Designing a minibinder against Coxiella burnetii universal stress protein A homolog 1

Target sequence: MHYKHILAAIDLSPRSQEVIDRAAEVAASNNATLDVVHVIEHSPVAYGGEFSIPINVNLEQTIESEARKALTELCHTVKVPSERQHTLSGVVKHMVIELAEKLNIDLIVVGTHGHHGLDKLLGSRANAILHVATCDVLAVWMKE

Starting binder, 63 residues: MVRVKVRFKSHYQYRLKVILIKNGFYPMRLIEENEEENIIIVEVEDEEKAGFGKFDYEILEVL

Here is the predicted structure of the unmutated complex.
Amino acid sequence: MHYKHILAAIDLSPRSQEVIDRAAEVAASNNATLDVVHVIEHSPVAYGGEFSIPINVNLEQTIESEARKALTELCHTVKVPSERQHTLSGVVKHMVIELAEKLNIDLIVVGTHGHHGLDKLLGSRANAILHVATCDVLAVWMKE
Amino acid sequence: MVRVKVRFKSHYQYRLKVILIKNGFYPMRLIEENEEENIIIVEVEDEEKAGFGKFDYEILEVL
Repeated sequence: MHYKHILAAIDLSPRSQEVIDRAAEVAASNNATLDVVHVIEHSPVAYGGEFSIPINVNLEQTIESEARKALTELCHTVKVPSERQHTLSGVVKHMVIELAEKLNIDLIVVGTHGHHGLDKLLGSRANAILHVATCDVLAVWMKE
Repeated sequence: MVRVKVRFKSHYQYRLKVILIKNGFYPMRLIEENEEENIIIVEVEDEEKAGFGKFDYEILEVL
């Protein structure tokens, strides 16, 4: 299969390096473009959105700045330029799929972990993306 | 109240957790920061409450 446009979706965990390295290998093998995305998963409710006080814009900007810095550092190791780096906020599956459609992505690369039987309601980001994706998805299995 | 020394395996997760603790999103008080080693000391009601969800961290000491 020959991919043209690859998107790696990462969570900035210590294992993100394995995911992005695998995406870069596939991109190189296919002479494909590689974009990388991280979605910040904070809820207004979790950070104060439902009580009558507005969300602190400085706090949101600080969180975004730290995420973007971490993403930039990670992408430097595989030489992904800044215009192909995406720091977004929202629901992971929605933001990843929306970006993939915008960029004409034909392969999404994600990391996944083995399921913990007691935590099955905390489905992996990979499972959420697989449910709604309209292109191929490569799950990089990362054993805990 | 106990004090727990915690190391994060990721500098990003260290910085994010420090930001969230300082802004009251965890039921703990930040006592000490060591950014170079990704270590914090936090004060919590008991050691069971020193959890940070599924993030990669290690409890080094209960003080």

The site on this stress protein combines a helix with neighbouring loops. From the binder's first helix, Y12 rests against target L12, E66, A67 and A70, and R15 forms a salt bridge with target E66. Binder L16, I19 and L20 meet target I63, T62 and Y47, respectively. Binder N23 and F25 lie against target L59, and binder Q13 and D56 against target P14.

All structures and binding outcomes here are predictions, with no measurements behind them. Each trial alters the reference, meaning the best design so far, which is initially the starting binder.

1. What do R15→K, F25→I and D56→M do together? The variant is expected to be a weaker binder. In the reference, these positions contact target E66, L59 and P14, respectively. The variant cannot be placed reliably on the target, so its contacts are uncertain and no single change can be blamed.

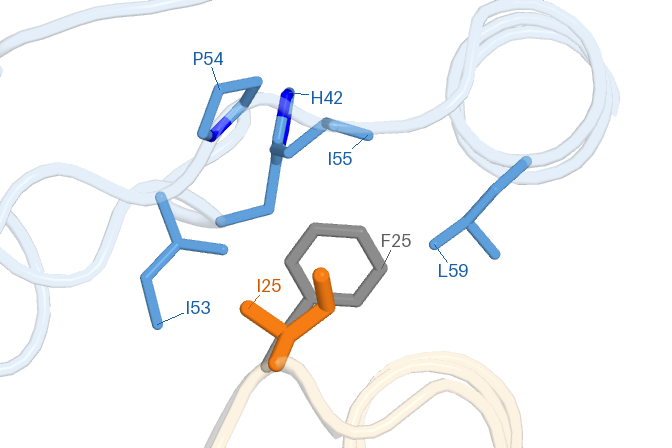
Binder F25→I near target I53, I55 and L59, with the old binder overlaid on the new pose, the old side chain gray, the new orange and target residues blue. Throughout, dashed lines are the polar contacts of just the one model drawn; the discussion ignores those that don't recur across predictions.

2. How does F25→Y fare alone? Expected binding is about the same, and the reference stays. In this binder loop, tyrosine keeps the contact with target L59, adds packing against I53 and I55, and hydrogen-bonds to the target backbone at I53, P54 and I55. Extra contacts do not necessarily bring an advantage.

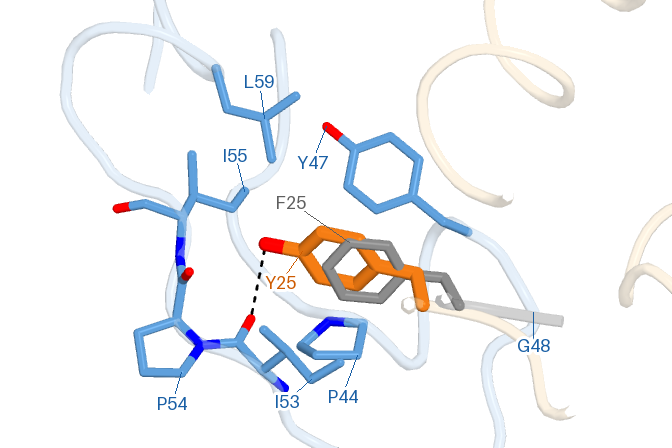
Binder F25→Y with target I53, P54, I55 and L59.

3. What follows from F25→H with E35→D? A weaker binder is expected. Histidine puts a smaller, more polar ring where phenylalanine meets target L59, while binder E35 has no lasting target contact to lose. That makes position 25 the likelier cause, though no dependable model of the complex is available to check.

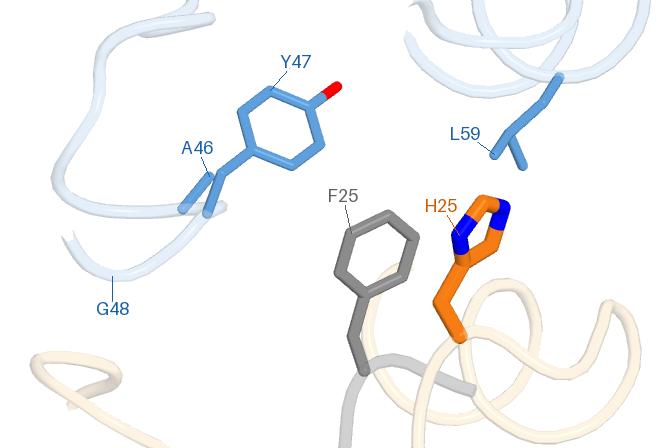
Binder F25→H with target A46, Y47, G48 and L59.

4. What if F25→H comes with Y12→R? This pair is expected to make a weaker binder, and its placement is uncertain. Flexible, charged arginine may be a poor substitute for the ring lying against target L12, E66, A67 and A70, but its effect cannot be separated from that of histidine.

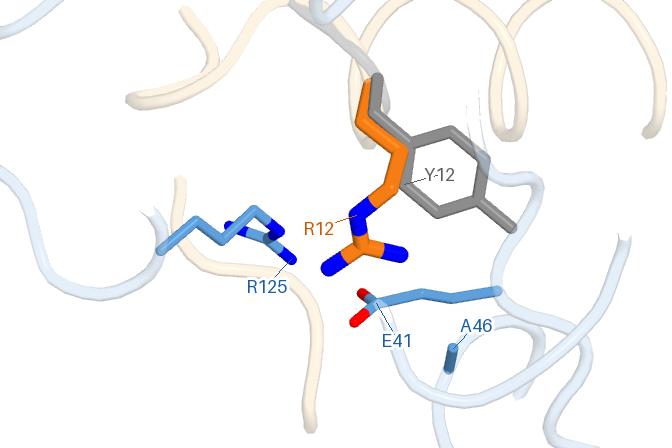
Binder Y12→R with target E41, A46 and R125, the old binder overlaid on the new pose.

5. What comes of E35→D with K54→N? The design is expected to be a stronger binder, and both changes enter the reference. Neither loop position touches the target consistently, before or after, so direct contacts do not explain the gain. The effect may be indirect: binder K9 now meets target P14, while binder F25 gains packing against target P44 and a backbone hydrogen bond with target E50.

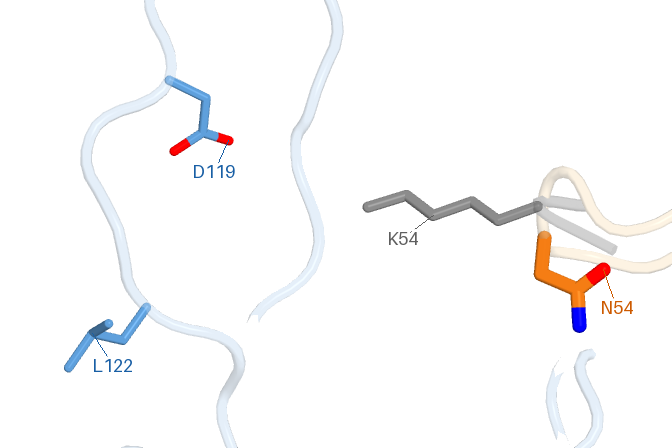
Binder K54→N with target D119 and L122.

6. How do S10→T, F25→Y and G53→A combine? They are expected to give a much weaker binder. In the reference, binder S10 sits against target P14, F25 packs among target P44, I53, I55 and L59, and G53 grazes target G48. The new contacts cannot be trusted. Tyrosine alone is neutral in trial 2, so added bulk at 10 or 53 is a suspect, although the reference has since changed.

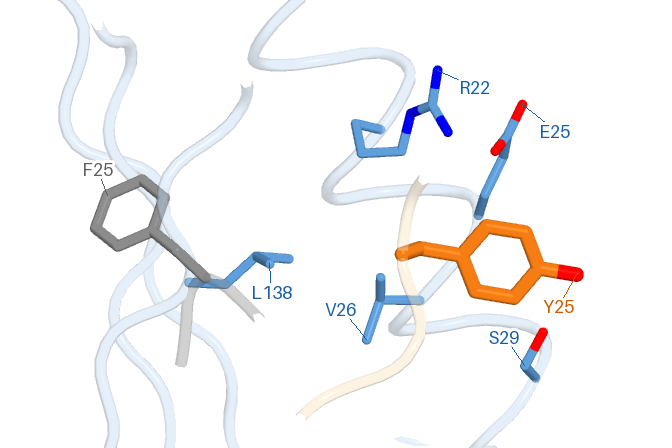
Binder F25→Y with target R22, E25, V26 and S29, the old binder overlaid on the new pose.

7. What is the effect of K17→A, V18→L and F25→H? The expectation is a weaker binder. Binder position 17 loses a faint touch on target Y47, and 18 stays off the interface. Histidine hydrogen-bonds to target S52 and I53 but gives up phenylalanine's packing on P44, I53 and L59 and its backbone bond to E50. The new polar contacts may not repay those losses.

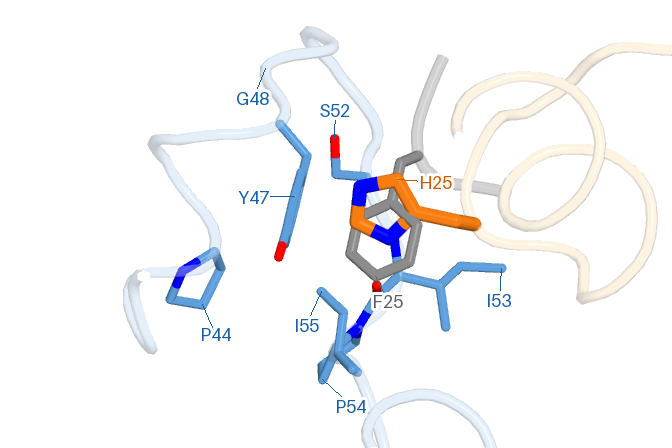
Binder F25→H with target P44, S52, I53 and I55.

8. What about K17→A with F25→Q and P27→A? This combination is expected to be a stronger binder and becomes the reference. Glutamine keeps contact with target L59 and hydrogen-bonds to the backbone of target I53. Binder A27 retains target F51 but leaves E50, and A17 has no regular partner. Elsewhere, binder Y26 and F55 settle against target Y47, and binder D56 gains a salt bridge with target R15. Credit belongs to the set.

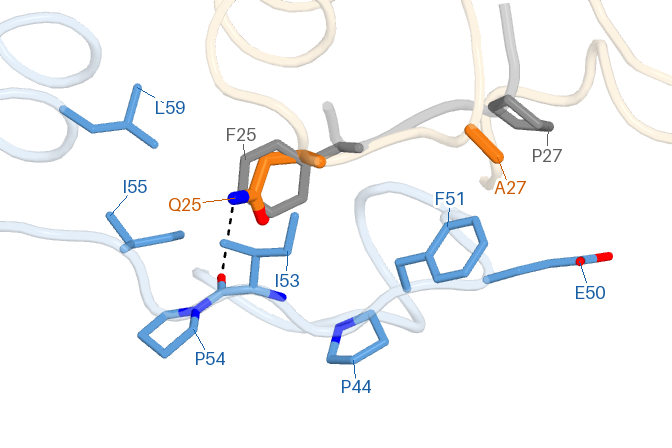
Binder F25→Q and P27→A with target E50, F51, I53 and L59.

9. Where does A27→F lead? Neither a stronger nor a weaker binder is expected, so alanine stays. The ring lies against target E50 instead of F51, and binder Q25 gains a backbone hydrogen bond with E50. Extra bulk in this loop seems merely to exchange one contact for another.

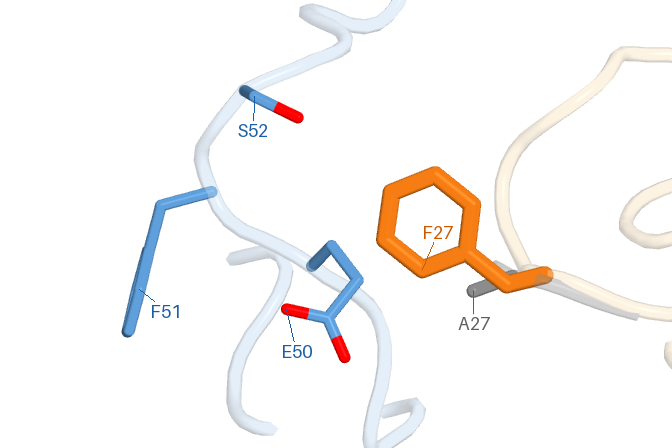
Binder A27→F with target E50, F51 and S52.

10. What does Q13→L do? It is expected to yield a weaker binder. Glutamine, on the binder's helix, only brushes target L12, S13 and P14, and leucine holds no contact there. Despite new contacts elsewhere, the salt bridges from binder R15 to target E66 and from binder D56 to target R15 disappear. Q13 may therefore help position the surrounding interface.

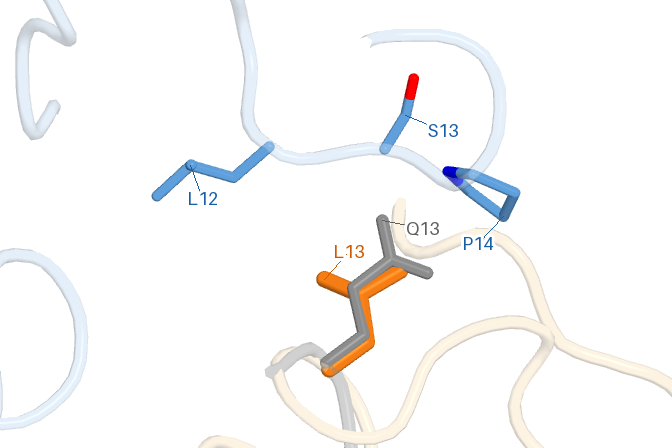
Binder Q13→L with target L12, S13 and P14.

11. How does the design respond to S10→V, N23→M and F55→W? A much weaker binder is expected, with no trustworthy bound arrangement. The original residues meet target S13 and P14, L59, and Y47, respectively. Losing serine's hydroxyl or crowding these spots with larger side chains could be responsible, but the trial cannot tell which.

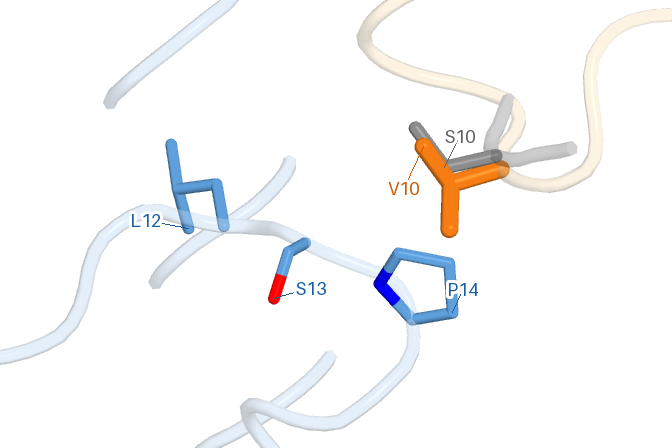
Binder S10→V with target L12, S13 and P14.

12. What happens with F52→I? The result is expected to be a weaker binder. This loop phenylalanine lightly touches target A46, Y47 and G48, whereas isoleucine makes no consistent contact. New backbone hydrogen bonds appear, but binder Q25 leaves target L59, Y26 leaves target Y47, and D56 loses its salt bridge to target R15. The ring may support the shape of the binding loops.

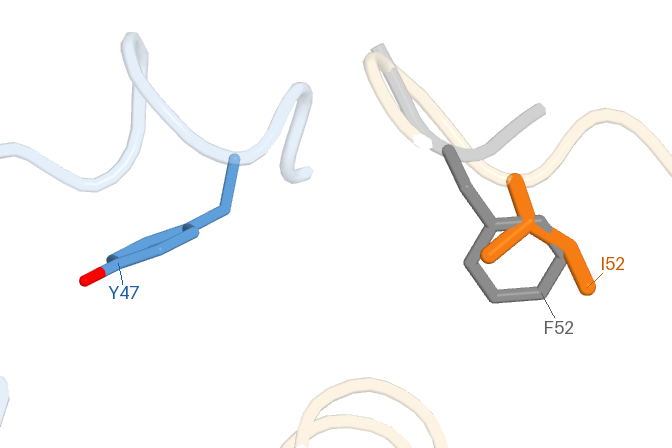
Binder F52→I with target Y47.

13. What do L20→D, Q25→V and N54→Y produce? This variant is expected to be a far weaker binder, and how it would sit is unclear. Aspartate brings charge to a hydrophobic contact with target Y47. Valine has no side-chain group to hydrogen-bond with target I53, and tyrosine adds bulk where asparagine meets target H115. Any of these could contribute.

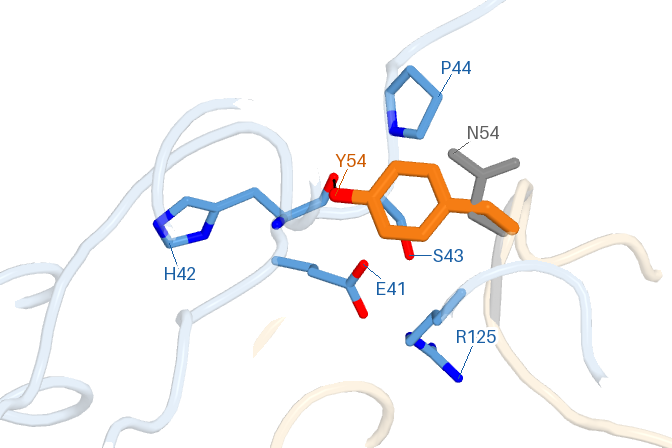
Binder N54→Y with target E41, H42, S43 and P44, the old binder overlaid on the new pose.

14. What does L20→F do alone? It is expected to make a stronger binder and is carried forward. Leucine reaches only target Y47, whereas phenylalanine contacts Y47, F51, L59 and I63. The larger ring probably fills a hydrophobic patch between the target's loop and helix. Binder Q25 and Y26 also gain contact with target F51, although binder N23 leaves target L59 and Y26 leaves target Y47.

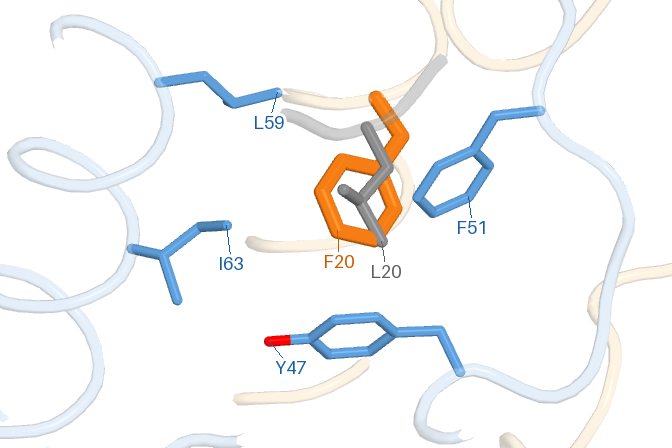
Binder L20→F with target Y47, F51, L59 and I63.

15. How do Q25→H, D35→P and G53→E turn out? Together they are expected to give a much weaker binder. Histidine keeps packing on target I53 and picks up P44 and E50, but loses glutamine's contacts with F51 and L59 and its hydrogen bonds to S52, I53 and P54. Binder F20 also loses target F51. Binder P35 stays off the target and E53 only skims it, though either could distort its own loop.

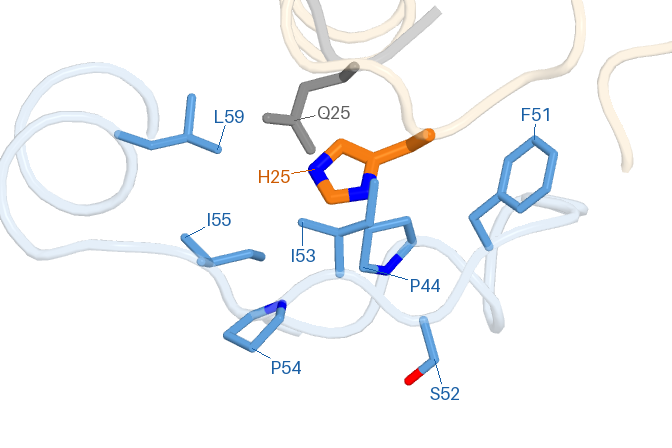
Binder Q25→H with target P44, F51, S52, I53 and L59.

16. What results from I19→L, I31→V and G53→E? The design is expected to be a weaker binder. Binder position 19 keeps target T62 but trades E66 for L59. Position 31, on a binder strand, remains off the interface, and 53 still grazes target Y47 and G48. Binder F20 gains target I55 but loses F51 and L59, which may explain the decline without showing which change causes it.

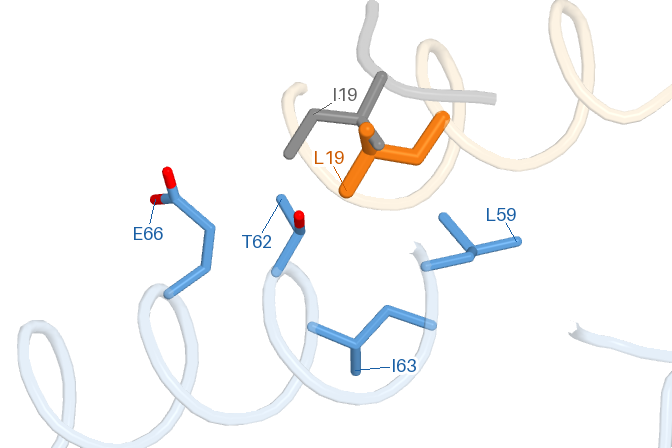
Binder I19→L with target L59, T62, I63 and E66.

The best design comes from trial 14 and carries K17→A, L20→F, F25→Q, P27→A, E35→D and K54→N. It is expected to be a much stronger binder than the start, and its interface is modelled with moderate confidence.

Final sequence: MVRVKVRFKSHYQYRLAVIFIKNGQYAMRLIEENDEENIIIVEVEDEEKAGFGNFDYEILEVL

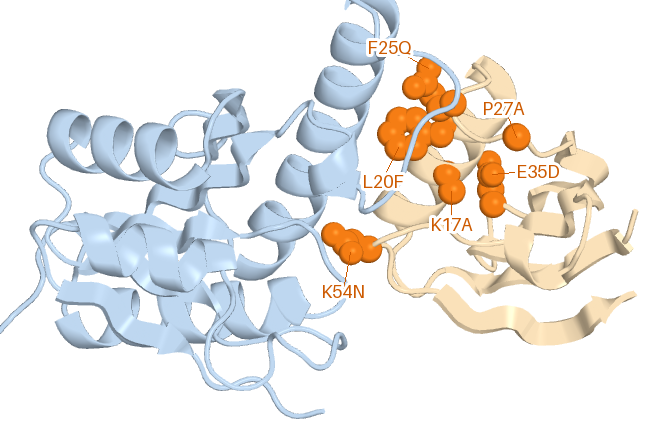
The final complex, with the target pale blue, the binder pale orange and side chains that differ from the start as orange spheres.

Against this target, the predictions favor a binder helix with a hydrophobic face. The clearest evidence is for an aromatic ring at binder position 20, spanning target Y47, F51, L59 and I63. Aromatic Y12 and aliphatic L16 and I19 complete the binder's face along the target helix, though none is tested alone.

Around that face, the predictions favor polar and charged partners. Binder Q25 hydrogen-bonds to the target backbone from S52 to P54, while binder N54 and aromatic F55 engage target Y47. Small, polar binder S10 fits beside target L12 and P14. A positive side chain at binder 15 pairs with target E66, and a negative one at binder 56 with target R15.

The predictions also favor keeping binder Q13 and F52 despite their light contacts, and show no benefit from phenylalanine at 27. Histidine at 25, aspartate at 20 and replacements for glycine at 53 are best avoided in the binder, with the caution that each appears only alongside other changes.